# Editing a nanobody against PilT

The target is a bacterial protein annotated as twitching motility protein PilT, or possibly one domain of it.

Target sequence: MKLLLDTHAFLWWITGSEHLSEPARAAIADGANEVYFSAASGWELAIKASLGRVVLPDALEEFMSEQLATNGFDVLPIHLRHALGVRGLPDLHRDPFDRILIAQAIAEGMSLVSGDPRITQYRADVLW

The site combines helical surfaces with neighbouring loops, offering both hydrophobic and charged side chains. The binder is a 126-residue nanobody (VHH), with binding loops CDR1, CDR2 and CDR3.

Starting design: EVQLVESGGGLVQAGDSLRLSCTASGRTRFIQGMAWFRQAPGKEREFVSVIIFKDGRTDYADSVRGRFSISADSAKNTVYLQMNSLKPEDTAVYYCAVLLVKLDPYLDDPGDYQHWGQGTQVTVSS

The two are predicted to dock like this:
């Protein structure tokens, strides 16, 4: 199956965090699954780095390139249909990064890996 | 890939001081900070202190604030914990941990740290 990681799921995976659920960990570790990291999550990380309240490497692009390669994760770009698809989502949740990830997951037929219970209210397939 | 070696633990009397050190080696390029946690018998691992290398920002658990001091030599990937006015309740195994990334300001959750040392025992007798 195709998995789309939300930003926290990605970070919890690469750091070995116990916050990542066991079902999510098992699914990401399963070599039969294709795991995607969205450009939207990259954008979120870049914004948070500039705000100065987070801990991220100064060489963020190099760090990300190494982590994606090491983990065999594919990058999912933001296509216009993803961005426009946000308009069709119910107004249940205000985080624009979560909303674009949900729209991408629906458009691409991916399971969204997310521990946020508010995301299960959308029509996206959510794994946690 | 990252190895952490703690040192400086031991048996001391209440009111004494100890200094712990921890050195990270291996793939250290992306280490952003280092922390100390501790675990007493029968208790959960608890946050002690953290230092962020880039800006020197530190934080402490309330139970040690004013008594413990964290410092670092980031060029050597080494962190130190100066523990003054030690109390019997400070008795624990002290663990060093590294921080690679964190998206929020809350640095006290052991689940967010990526690599850990084997620990060094600190015993404070009354």

Numbering is sequential along each chain, rather than following an antibody scheme. All structures and changes in binding described here are computed predictions, not experimental observations. Each step edits the binder and compares the variant with the template, the best design so far.

## Step 1

In CDR3, L103 packs against target L11, L45, K48, V54 and L56, while D104 grazes target R53. What happens with L103->F and D104->G?

Result: The variant is a poorer predicted binder, with no reliable pose. Added bulk or a more flexible backbone could be responsible, but the edits cannot be separated.

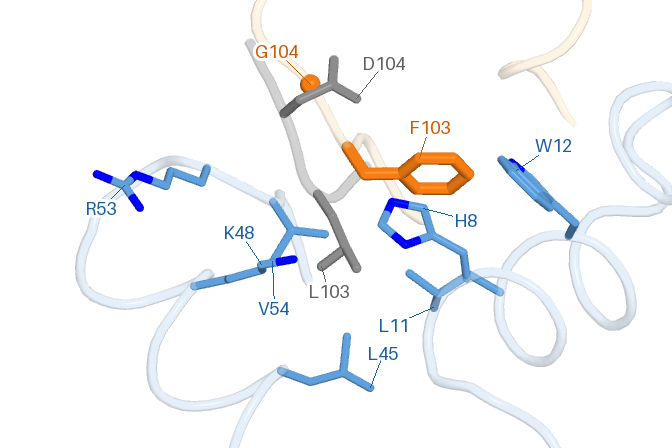
L103->F and D104->G near target L11, K48, R53 and V54, with old side chains gray, new ones orange and target residues blue. The close-ups each come from a single predicted structure, whose polar contacts are dashed; the text counts only contacts that most of the models share.

## Step 2

CDR3's V101 rests on target L56, P57 and F63, and G111 lightly touches target S17 and E18. How do V101->L and G111->S fare?

Result: The variant scores about level with the template, which stays. L101 reaches target L11 and T15 and keeps F63, but gives up L56 and P57. S111 packs against target E18 and H19, hydrogen-bonding to the latter. Gains and losses may cancel.

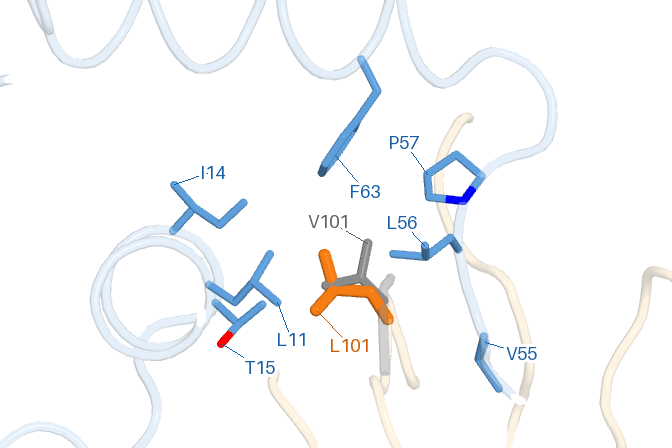
V101->L beside target L11, T15, L56, P57 and F63.

## Step 3

R29 in CDR1 lies against target E62 and forms a salt bridge with it. What does R29->L do?

Result: It scores below the template and cannot be placed confidently. Leucine cannot pair with a carboxylate, so the lost positive charge probably matters.

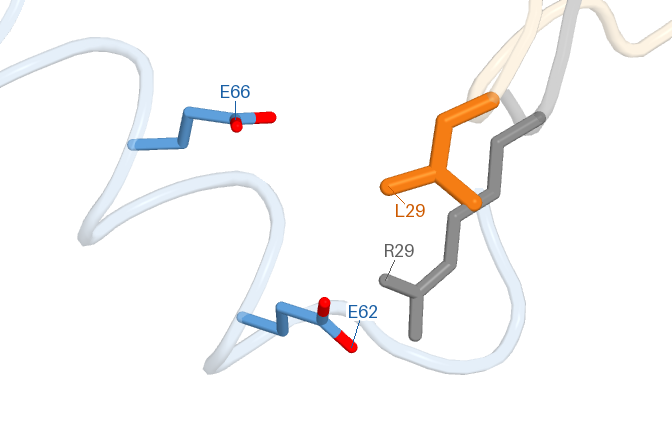
R29->L near target E62 and E66.

## Step 4

In CDR3, P105 has no consistent target contact, while D109 hydrogen-bonds to target H19. What follows from P105->M and D109->P?

Result: This is a poorer predicted binder, and its pose is uncertain. Proline cannot reproduce aspartate's side-chain hydrogen bond, and removing one proline while adding another may reshape the loop.

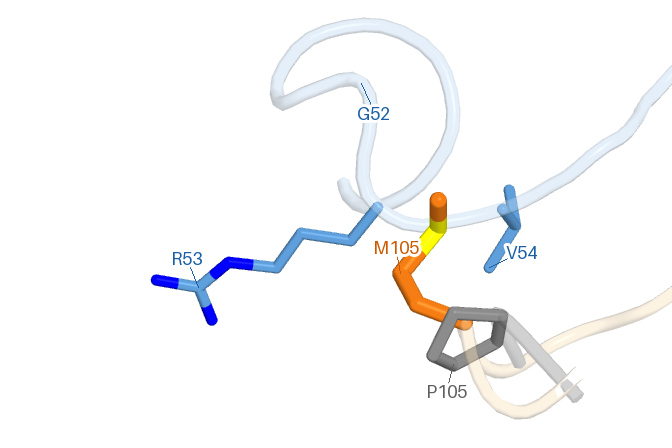
P105->M near target G52, R53 and V54.

## Step 5

K54 in CDR2 packs and forms a salt bridge with target D58. CDR3's P110 makes no lasting contact. How does K54->Y with P110->V compare?

Result: The pair scores below the template, without a dependable pose. Losing the charge pair or proline's rigidity could explain this.

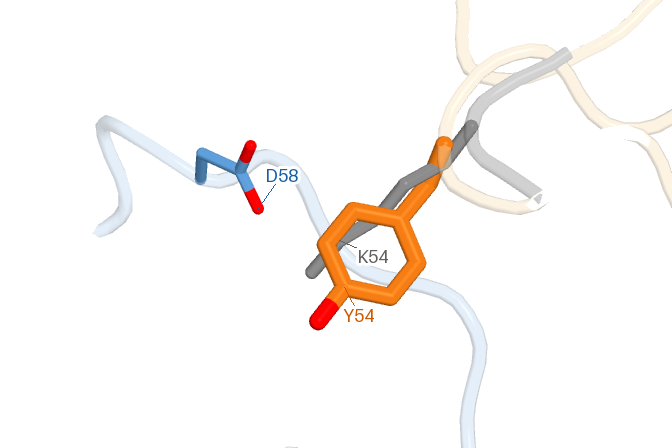
K54->Y beside target D58.

## Step 6

Binder K54 pairs with target D58, and binder L103 sits among target L11, L45, K48, V54 and L56. What about K54->H with L103->F?

Result: The variant is a poorer predicted binder, with no settled placement. Histidine is shorter than lysine and mostly neutral, so it may pair less well with D58, though F103 could also contribute.

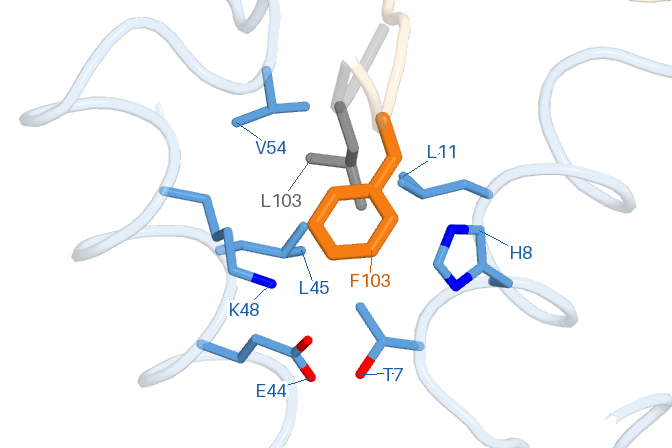
L103->F among target H8, L11, L45, K48 and V54.

## Step 7

L99 in CDR3 leans on target V55. What is the effect of L99->A?

Result: The edit scores below the template and leaves the pose unresolved. Alanine probably offers too little hydrophobic surface to cover V55 or support the loop.

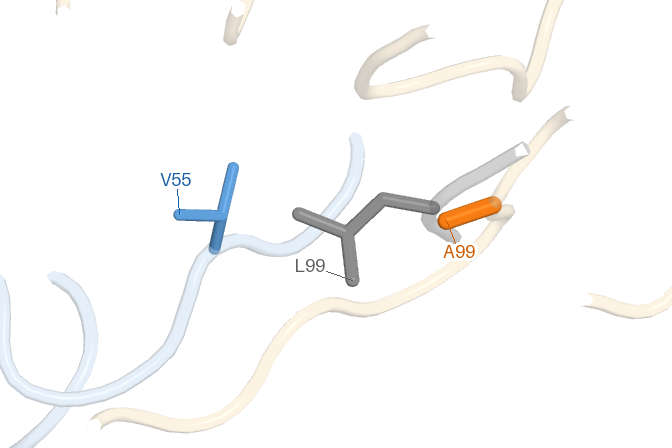
L99->A next to target V55.

## Step 8

I52 in CDR2 only brushes target V55. How does I52->Y fare?

Result: It gives a poorer predicted binder that lacks a trustworthy pose. The faint original contact explains little, though the larger ring may not fit.

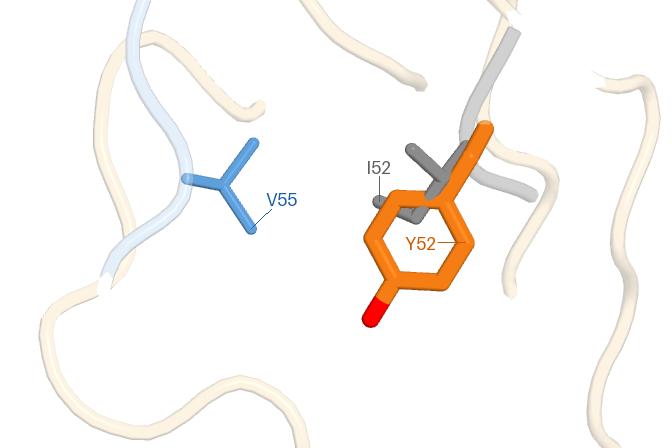
I52->Y next to target V55.

## Step 9

CDR3's D104 makes marginal contact with target R53. What does D104->Q do?

Result: The variant scores below the template, with no convincing pose. Both glutamine and the earlier glycine remove a negative charge, which may help attract R53 or organize the loop. This also means step 1 cannot be blamed on F103 alone.

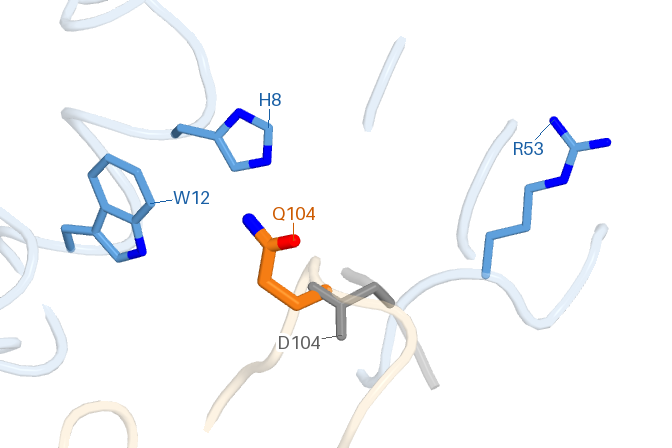
D104->Q near target H8, W12 and R53.

## Step 10

Q32 in CDR1 packs against target V55, L56 and P57, while CDR3's L100 skims V55 and P57. What comes of Q32->V and L100->E?

Result: The variant is a better predicted binder and becomes the template. V32 keeps the same partners, and E100 lightly touches those residues and target F63. Packing is lost between binder K54 and target D58, binder L99 and target V55, and binder L103 and target L45. Valine plausibly suits this hydrophobic stretch better than glutamine, but neither edit is tested alone.

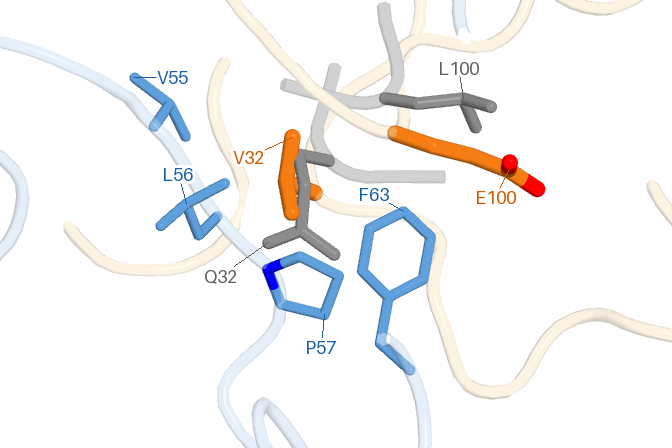
Q32->V and L100->E beside target V55, L56, P57 and F63.

## Step 11

K102 in CDR3 packs on target V55, and their backbones share a hydrogen bond. What happens with K102->V?

Result: This single edit scores above the template and is carried forward. Both interactions persist. Binder F30 gains target A59, while binder Q114 loses its packing on target T15. Valine favors an extended backbone, so it may steady the hydrogen bond while giving V55 a nonpolar neighbour.

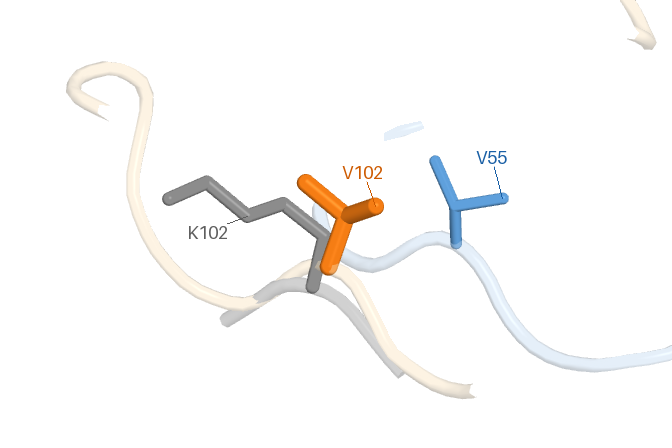
K102->V against target V55.

## Step 12

F30 in CDR1 packs against target P57, A59, E62 and F63. CDR3's D112 grazes target T15 and S17. How do F30->P and D112->G compare?

Result: The variant is a far poorer predicted binder, with no reliable pose. Removing a well-packed ring and constraining CDR1 is the likelier cause, though G112 may contribute.

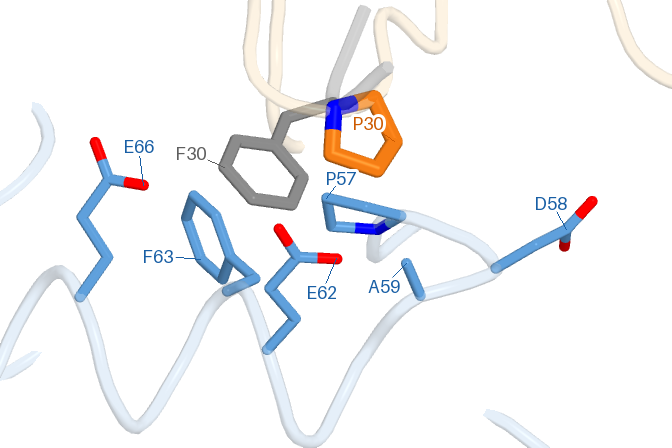
F30->P, with the variant laid onto the earlier design's pose, near target P57, A59, E62 and F63.

## Step 13

Binder V102 packs and shares a backbone hydrogen bond with target V55. Binder G111 just touches target T15, G16 and S17. What follows from V102->E and G111->F?

Result: The pair scores far below the template. Yet E102 keeps both interactions, F111 packs on target E18, and binder V32 gains target L56. These contacts do not explain the drop. A charge beside V55, or bulk in place of a flexible glycine, may be costly.

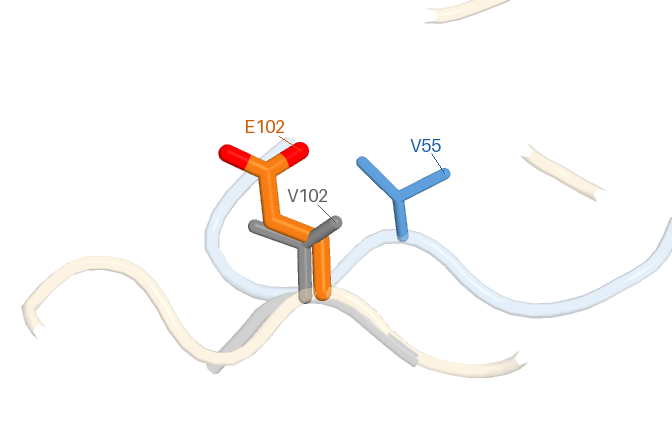
V102->E against target V55.

## Step 14

In CDR3, L103 now packs only on target L11, and Q114 brushes target I14 and T15. What do L103->F and Q114->L do?

Result: The variant is a better predicted binder and takes over as the template. F103 packs against target H8, L11, W12 and V54, and L114 against target T15 and G16. Binder I52 gains packing on target V55, G111 a backbone hydrogen bond with target E18, and D112 a hydrogen bond to target S17. Binder V101 loses target T15.

The ring may fill this partly aromatic patch better than leucine. However, F103 also appears in the losing variants of steps 1 and 6, with different companion edits and an earlier template. Its value may depend on context, and L114 may deserve credit.

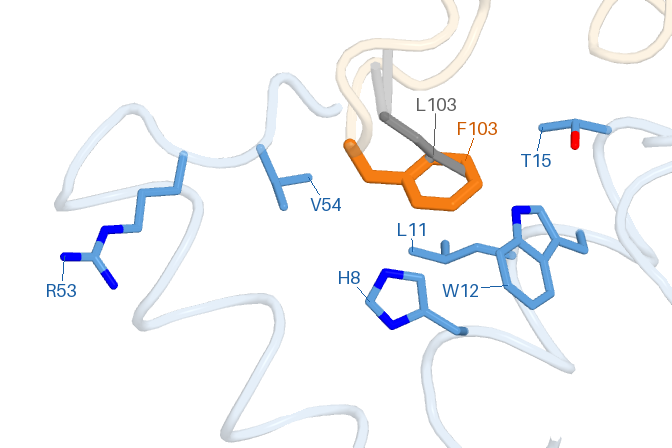
L103->F among target H8, L11, W12 and V54.

## Step 15

Binder F30 rests on target P57, A59, E62 and F63, and binder F103 on target H8, L11, W12 and V54. What happens with F30->L and F103->L?

Result: The variant scores far below the template, which stays. The pose shifts, placing L30 on target I14 and T15, and L103 on target T7, H8 and K48. Binder R27 and R29 lose their salt bridges to target E66 and E62, and binder E100 leaves target F63. New contacts, including binder R27's hydrogen bond to the target T15 backbone, apparently fail to compensate. The rings may anchor the orientation, though their individual roles are unresolved.

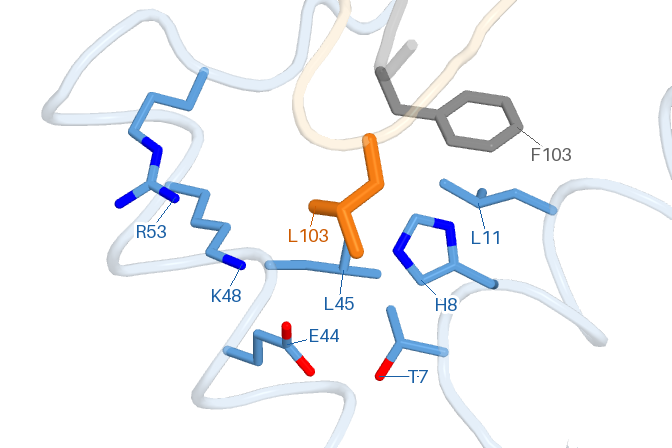
F103->L near target T7, H8, L11 and K48.

## The final design

The best design comes from step 14 and carries Q32->V, L100->E, K102->V, L103->F and Q114->L. It is a far better predicted binder than the start, with a confidently modelled interface.

Final sequence: EVQLVESGGGLVQAGDSLRLSCTASGRTRFIVGMAWFRQAPGKEREFVSVIIFKDGRTDYADSVRGRFSISADSAKNTVYLQMNSLKPEDTAVYYCAVLEVVFDPYLDDPGDYLHWGQGTQVTVSS

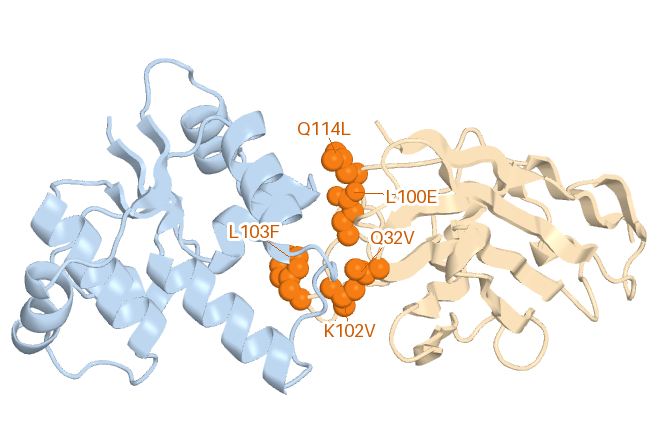
The whole final complex, with the target pale blue, the binder pale orange and side chains that differ from the start as orange spheres.

## What this target wants

The predictions favor nonpolar cover for target V55, L56, P57 and F63, supplied by binder F30, V32, I52, V101 and V102. Valine at 102, whose backbone bonds to target V55, is the only improvement isolated by a single edit. In the final context, they also favor an aromatic ring at binder 103 against target H8, L11, W12 and V54, together with leucine at 114 against target T15 and G16.

Around this core, the favored design sets positive R27 and R29 against target E66 and E62. Its aspartates D104, D109 and D112 hydrogen-bond to target W12, H19 and S17, respectively.

Single edits argue against removing the charge at binder 29 or 104, shrinking L99, or placing tyrosine at 52. With less certainty, paired edits argue against losing the ring at 30, putting proline at 109, or combining an acid at 102 with a bulky residue at 111.